The binder covered a largely nonpolar surface on an ArsR-family transcriptional regulator from Burkholderiaceae. This surface ran along helices near the target's N-terminus and was lined with leucines, alanines, a methionine and a tryptophan.

Target sequence: MDYTPGISHLASLLADPGRAAMLWALMDGSARPAGELALIAGLSASSTSGHLARLSEGGLLVAETRGRNRYYRLAAPEIGVAIEALASASLASQPPRLRAVPVSRTAPPALRQARLL

Starting binder, a 64-residue minibinder: SSWLEEFKKRFRAAKSEKEFLKILFEFFRELRERMRRGEISREEAEEAFEEMSEVFREIVREAQ

Predicted structure:
Amino acid sequence: MDYTPGISHLASLLADPGRAAMLWALMDGSARPAGELALIAGLSASSTSGHLARLSEGGLLVAETRGRNRYYRLAAPEIGVAIEALASASLASQPPRLRAVPVSRTAPPALRQARLL
Amino acid sequence: SSWLEEFKKRFRAAKSEKEFLKILFEFFRELRERMRRGEISREEAEEAFEEMSEVFREIVREAQ
């Protein structure tokens, strides 16, 4: 299979479990601060900053500054179109909460980083 | 499961960034829907995600 550079780049962004966890958490359409995403991914602040930069440069996230904090959400060009196509009910109106996950209902688990490799 | 293998084939056959992203969103949606319907457990969903991550790593390796 001959992969285009764009495909290999996207795959590389998703091959890292911390980056994948942060992207998954933002699929509900929310904007989240870097500190929350660090908690979700189970990463240090510096590692999270590097991952968020890569996801933003890769075109998956948009960063915006509100006061002293940066917030991140899914980017508009490629992701916004897909989100709008899906946004009729489930994604935009109800964040995924893993309702079938019994006890863990608070901070999104970082996709249980070790378990989602 | 046959549904997961179908997605693996689709990711490997993707010919454009747009197609890859479409498949990605469909996979996330399918995973969430199967969990919501109780068709797969949380543990099975984690395994599916792990298997798909291997396909992504394979794609990266083949692009070297």

All structures and changes in binding described here came from computer prediction, and none was measured.

The binder met the target with its second and third helices. From the second, Glu17, Phe20, Leu21 and Leu24 covered the target's Gly6 to Leu14 stretch, while Phe25, Phe28, Leu31 and Arg32 gathered around the target's Trp24 and Met27. From the third, Phe49 lay on the target's Ala20 and Trp24, and Phe56, Ile59 and Val60 surrounded its Ala11. Each trial made one replacement in the best design so far and was compared with that design.

In the first trial, Leu21→Arg raised the predicted affinity greatly. The leucine, in the second helix, had rested on the target's Leu10. Arginine kept that contact and added a hydrogen bond to the backbone of the target's Gly58, probably because its long stem could still pack while its polar tip reached farther. The binder shifted, bringing Phe25 onto the target's Leu60, Phe28 onto Leu74 and Glu46 onto Trp24, although Leu31 left Trp24. The replacement was carried forward.

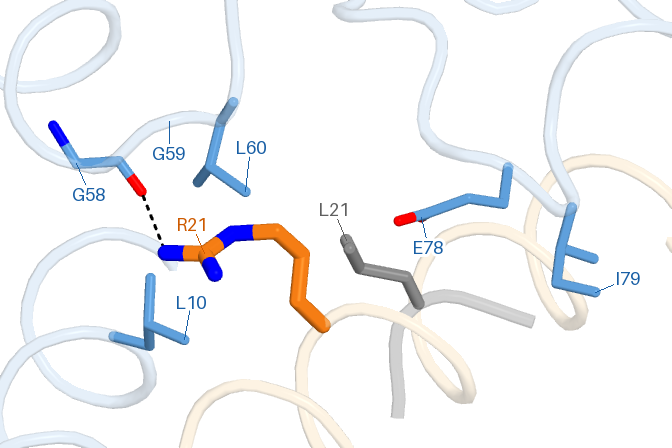
Leu21→Arg near the target's Leu10 and Gly58, with the old side chain gray, the new one orange and target residues blue. Each close-up shows one of several predicted models, with close polar atoms joined by dashes; the description keeps to bonds found in a majority of the models.

With Ala45→Val in the third helix, the computed affinity fell steeply. Both side chains touched the target's Trp24, but with valine the binder's Phe25 lost the target's Pro77, Phe28 traded Leu74 for Leu23, and Leu31 lost Met27. A branched side chain may have been too bulky so close to the tryptophan ring. Alanine stayed.

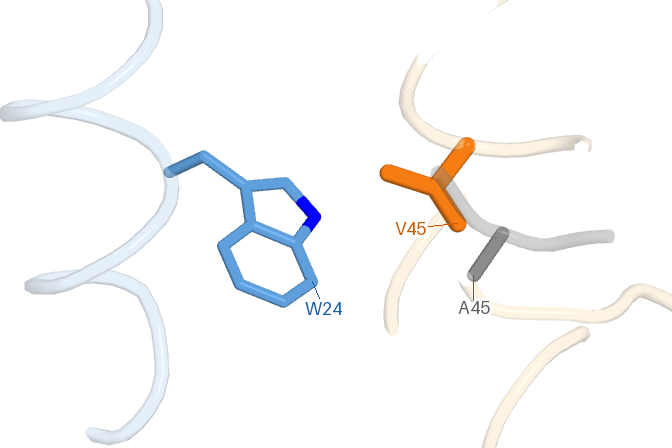
Ala45→Val beside the target's Trp24.

The binder carrying Arg32→Met was predicted to bind about as well as the best design so far. This second-helix arginine had hydrogen-bonded to the backbone of the target's Met27 and Ile83 and had also touched Asp28. Methionine kept only the packing on Met27 and Ile83. As the binder moved, Phe20 and Arg21 gained contacts and Phe25 lost some, so the changes may have balanced. Arginine was retained.

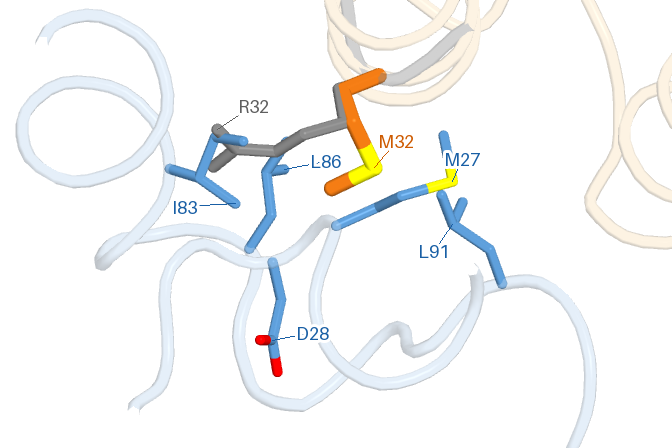
Arg32→Met near the target's Met27, Asp28 and Ile83, with the old binder laid onto the new pose.

Ser16→Ala made the binder much less sticky in the prediction and was dropped. Either residue, in the loop before the second helix, only grazed the target's Ile7, so the contacts did not explain the loss. The binder did shift, and since serines often cap the start of a helix, a structural role was one possibility.

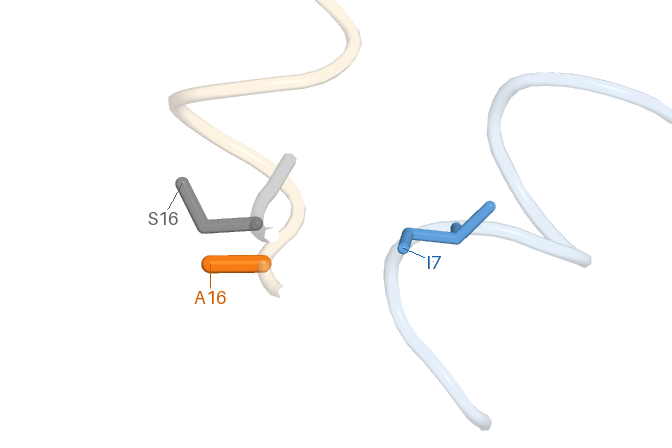
Ser16→Ala near the target's Ile7.

When Met35→Phe was tried, the expected affinity dropped sharply. The methionine, late in the second helix, had lain against the target's Trp24. Phenylalanine met the target's Leu91 instead, and the binder settled differently, with Phe25 reaching Ala76 and Ile79. The rigid ring perhaps could not fit where the flexible chain had. Methionine was kept.

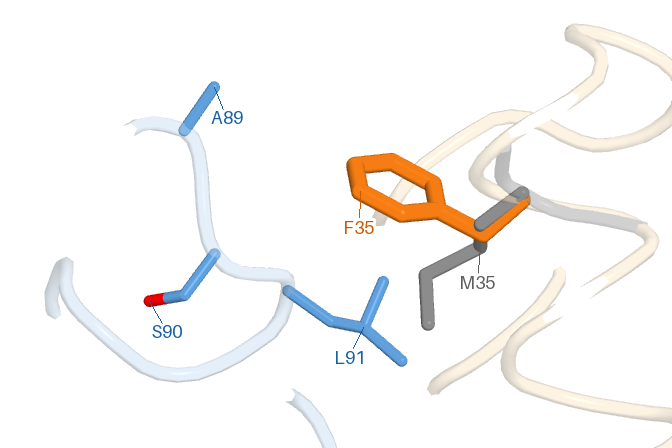
Met35→Phe near the target's Ala89, Ser90 and Leu91, with the old binder laid onto the new pose.

With Phe56→Leu, predicted binding weakened. Leucine touched the target's Ala11 and Leu14 from the third helix, just as phenylalanine had, while farther off the binder's Arg32 lost its hydrogen bond to the Met27 backbone. The broader ring probably covered this nonpolar patch more fully, and it remained in place.

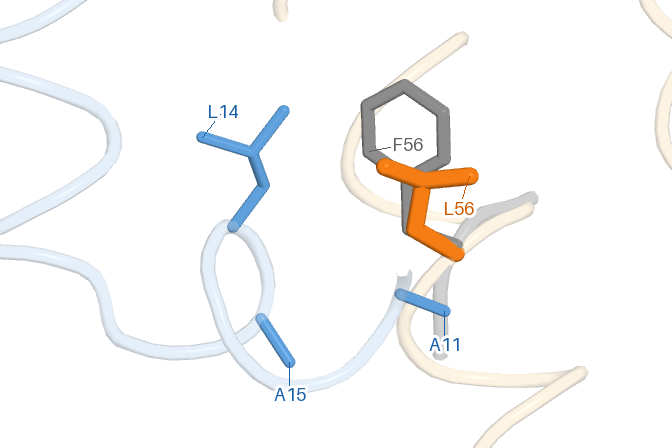
Phe56→Leu over the target's Ala11, Leu14 and Ala15.

The variant with Ala45→Ile fell far short of the best design so far in modelled binding. Isoleucine still touched the target's Trp24, but the binder moved, and its Glu46 came off Trp24 and its Arg57 off Ala15. New contacts, including a hydrogen bond from Arg21 to the target's Gly59 backbone, did not make up the difference. As with valine, crowding seemed the likely cause, and alanine stayed.

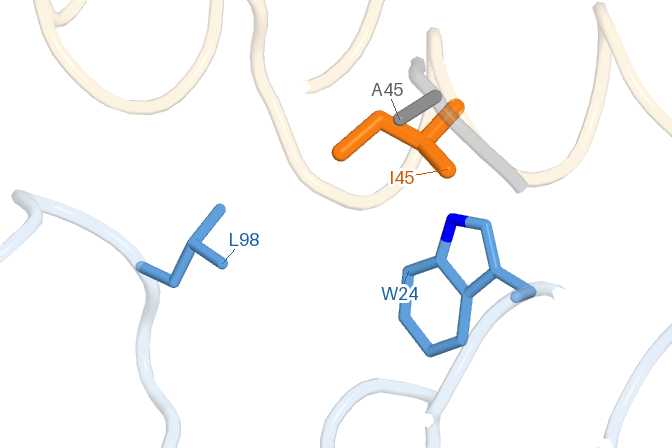
Ala45→Ile near the target's Trp24 and Leu98, with the old binder laid onto the new pose.

Lys18→Leu left the binder about as sticky as before in the prediction. The lysine, early in the second helix, had only brushed the target's Glu78, and leucine found no lasting partner, although the binder's Phe20 gained the target's Leu14. The nearby opposite charges apparently contributed little. The replacement was not adopted.

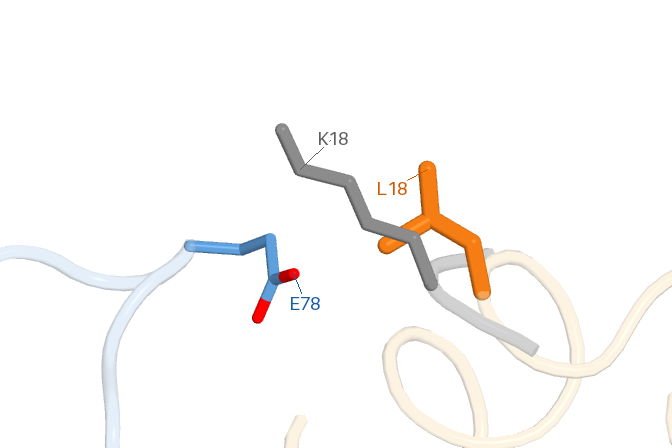
Lys18→Leu near the target's Glu78.

After Phe25→Tyr, the expected affinity stayed about where it was. Phenylalanine had packed from the second helix against the target's Leu60, Ala75 and Pro77, whereas tyrosine only skimmed Gly59, Leu60 and Ala75. The binder shifted and its Phe56 gained the target's Ala15, which may have offset the looser fit of the more polar ring. Phenylalanine was retained.

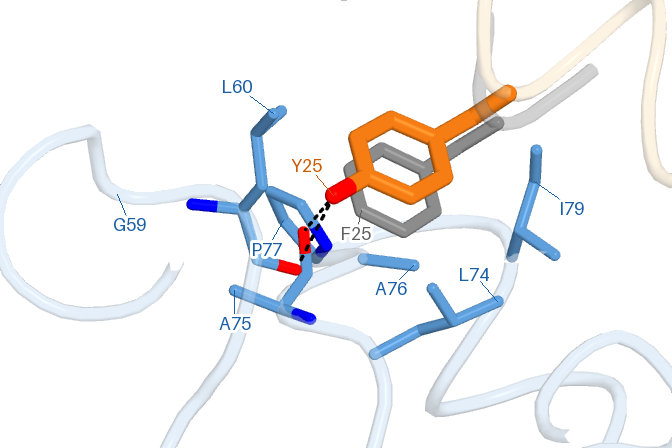
Phe25→Tyr near the target's Gly59, Leu60, Ala75 and Pro77.

With Phe28→Met, the computed affinity declined. Methionine reached the same target residues from the second helix, Met27 and Leu74, but the binder moved and Phe25 lost the target's Pro77, even as Phe20 and Arg21 gained contacts. A slim, flexible chain probably filled this nonpolar site less well than a ring. The replacement was discarded.

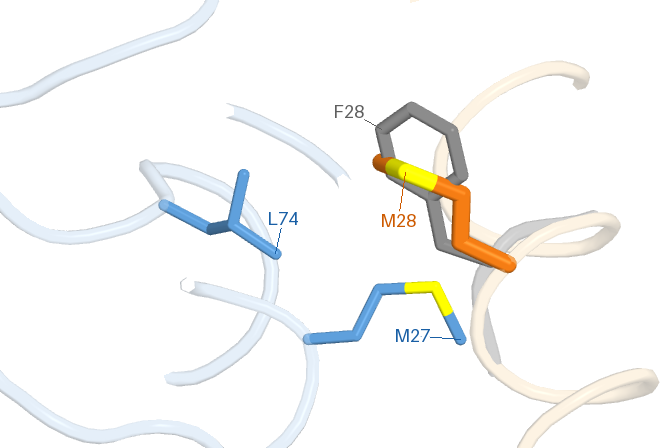
Phe28→Met against the target's Met27 and Leu74, with the old binder laid onto the new pose.

The binder carrying Glu46→Lys outperformed the best design so far in predicted binding. Both residues lay against the target's Trp24 from the third helix, and although the binder shifted, the contacts offered no clear explanation. A positive charge can interact favorably with a tryptophan ring, which may have helped. Lys46 joined Arg21 in the design.

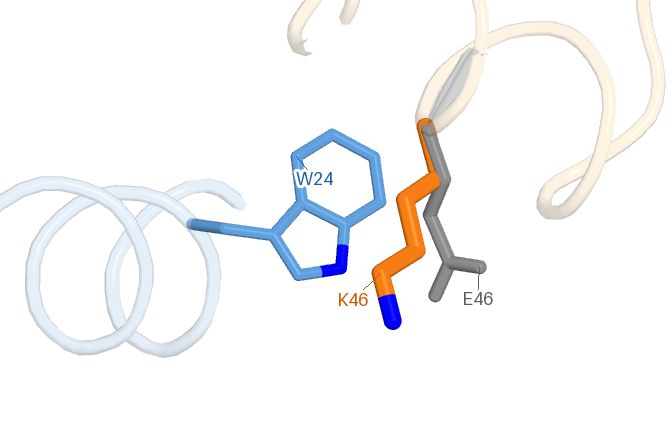
Glu46→Lys beside the target's Trp24, with the old binder laid onto the new pose.

Phe28→Trp made the binder stickier in the prediction. Tryptophan kept the contacts with the target's Met27 and Leu74 and extended to Leu23 and Leu60. In the adjusted pose the binder's Phe49 also reached Leu23, while Phe25 gave up Leu60 and Met35 left Trp24. Together with the methionine result, this suggested a roomy nonpolar pocket that rewarded a large ring. Trp28 was carried forward with Arg21 and Lys46.

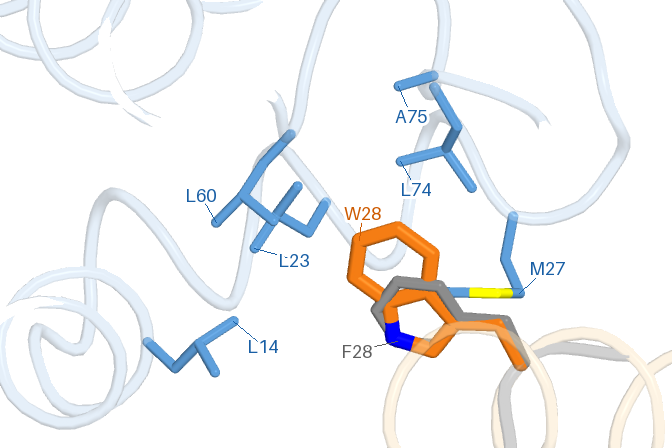
Phe28→Trp among the target's Leu23, Met27, Leu60 and Leu74, with the old binder laid onto the new pose.

When Ala45→Met was tried, the expected affinity fell a long way. Alanine had sat against the target's Trp24, but the variant could not be placed reliably on the target, so its contacts were unknown. Methionine is unbranched, so size itself seemed the likeliest problem shared with valine and isoleucine. Alanine again stayed.

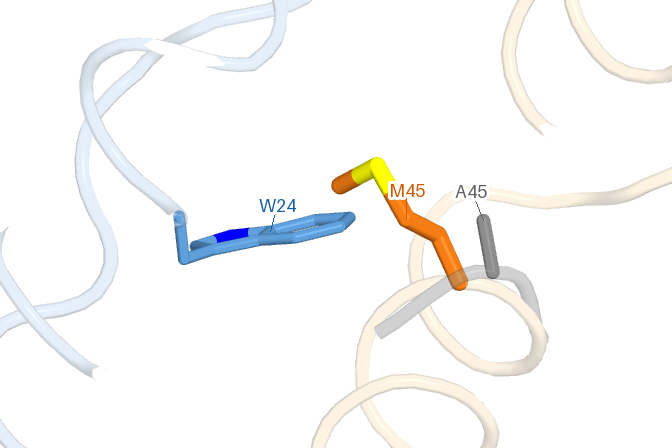
Ala45→Met beside the target's Trp24, with the variant laid onto the earlier design's pose.

With Glu62→Leu, the predicted affinity hardly moved. The glutamate, near the end of the third helix, had made only glancing contact with the target's Met1 and Tyr3. Leucine packed against Tyr3, the binder's Arg12 formed a backbone hydrogen bond to that tyrosine, and Met35 returned to the target's Trp24. Contacts at the possibly mobile N-terminus seemed to count for little, and glutamate was kept.

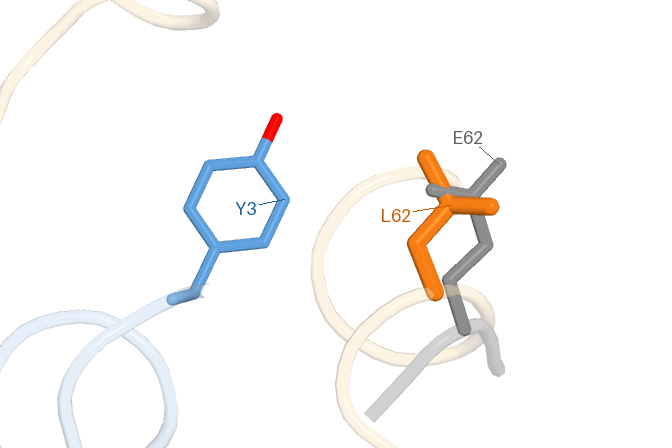
Glu62→Leu beside the target's Tyr3.

The variant with Glu50→Met was modelled to bind far less well than the best design so far. This third-helix glutamate had no consistent partner, whereas methionine lay on the target's Pro17, Ala20 and Ala21. The binder moved, and its Ser53 hydrogen-bonded to the backbone of the target's Leu14 and Ala15. However, Phe20 traded Ile7 for Ala11, and Phe25 lost Ala75 and Pro77. The new patch may have drawn the binder out of a better fit, and the replacement was dropped.

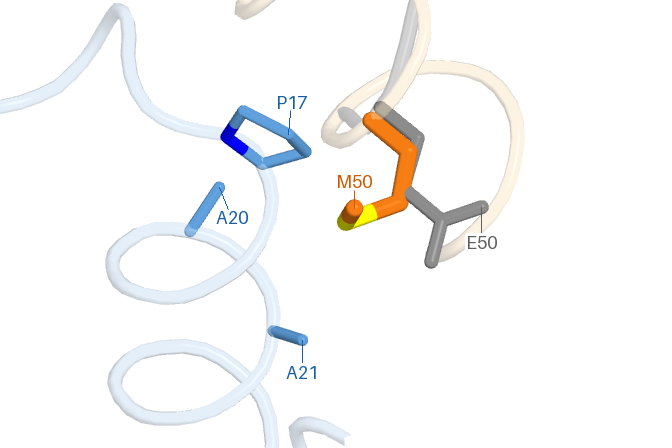
Glu50→Met near the target's Pro17, Ala20 and Ala21, with the old binder laid onto the new pose.

Trp28→Gln left the binder far less sticky in the prediction. Tryptophan had filled the space among the target's Leu23, Met27, Leu60 and Leu74, and with glutamine no dependable arrangement of the complex emerged. A smaller, polar side chain was presumably a poor match for that greasy pocket. Tryptophan remained.

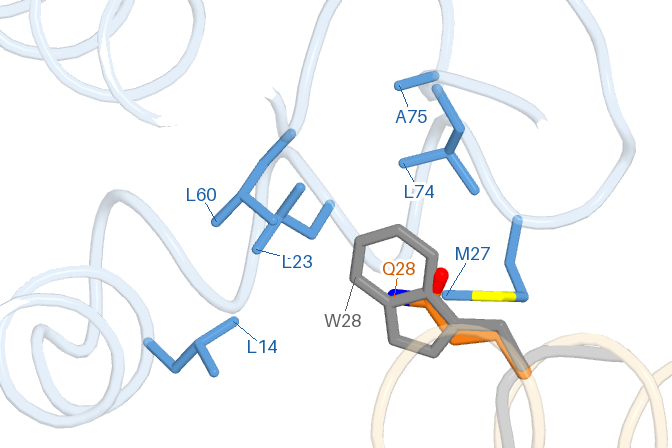
Trp28→Gln near the target's Leu23, Met27, Leu60 and Leu74, with the variant laid onto the earlier design's pose.

After Glu62→Ala, the expected affinity was essentially unchanged. The binder shifted, and alanine settled against the target's Tyr3, which glutamate had only grazed. Since glutamate, leucine and alanine all fared alike, this position appeared tolerant of both size and charge. The replacement was not adopted.

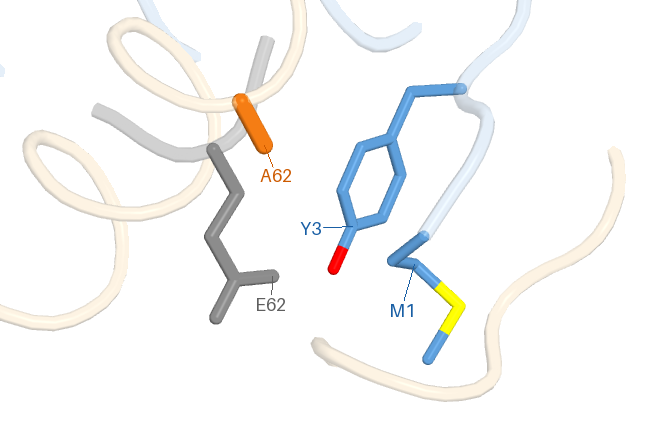
Glu62→Ala near the target's Met1 and Tyr3.

With Phe49→Leu, the computed affinity fell sharply. From the third helix, phenylalanine had spanned the target's Ala20, Leu23, Trp24 and Met27, but leucine reached only Trp24. The binder moved, and Phe20 gained the target's Ala11 and Leu14 without making good the loss. The full ring was probably needed to bridge this surface, so it was retained.

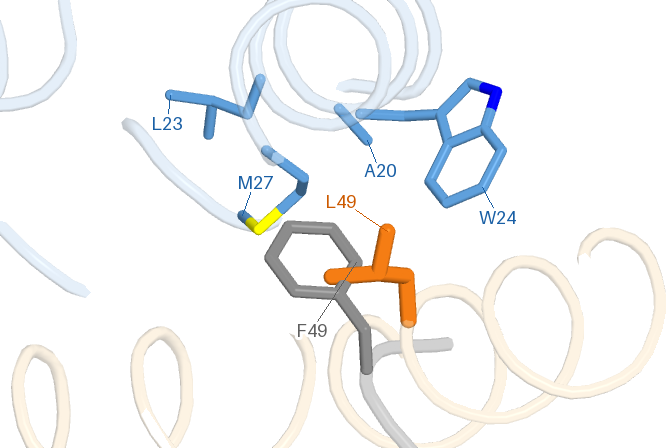
Phe49→Leu near the target's Ala20, Leu23, Trp24 and Met27.

The best design overall combined Leu21→Arg, Glu46→Lys and Phe28→Trp. It was predicted to bind far better than the starting binder, and its interface was modelled with confidence.

Final sequence: SSWLEEFKKRFRAAKSEKEFRKILFEFWRELRERMRRGEISREEAKEAFEEMSEVFREIVREAQ

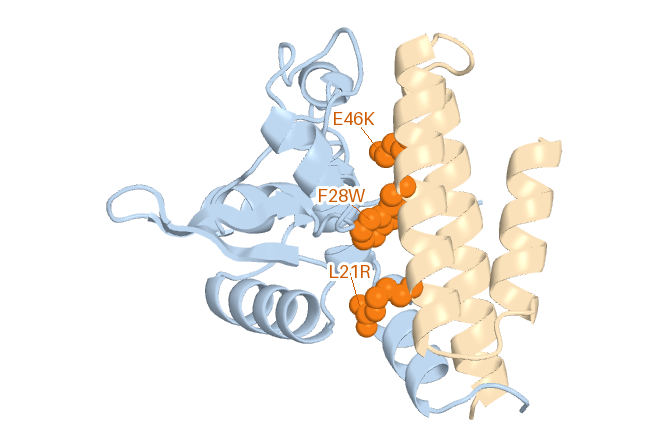
The whole final complex, with the target pale blue, the binder pale orange and the side chains that differ from the start as orange spheres.

The predictions favored a binder built around large aromatic side chains. Position 28 did best with tryptophan, set among the target's Leu23, Met27, Leu60 and Leu74. Phenylalanine was preferred to leucine at position 49, beside the target's Trp24, and at position 56, over Ala11 and Leu14. The binder's Phe20, Leu24, Ile59 and Val60 extended the nonpolar cover along the target's first helix, though they were never varied.

Around this core, the predictions favored arginine at binder position 21, able both to pack on the target's Leu10 and to hydrogen-bond to the Gly58 backbone. Against the target's Trp24, they favored lysine at position 46 and a side chain as small as alanine at 45. Binder positions 18, 25, 32 and 62 tolerated the replacements tried without a predicted gain.

The changes to avoid, by these predictions, were added bulk at binder position 45, smaller side chains at 28, 49 or 56, phenylalanine at 35, methionine at 50 and alanine in place of Ser16. New contacts alone did not ensure better predicted binding, particularly when established ones were lost along the way.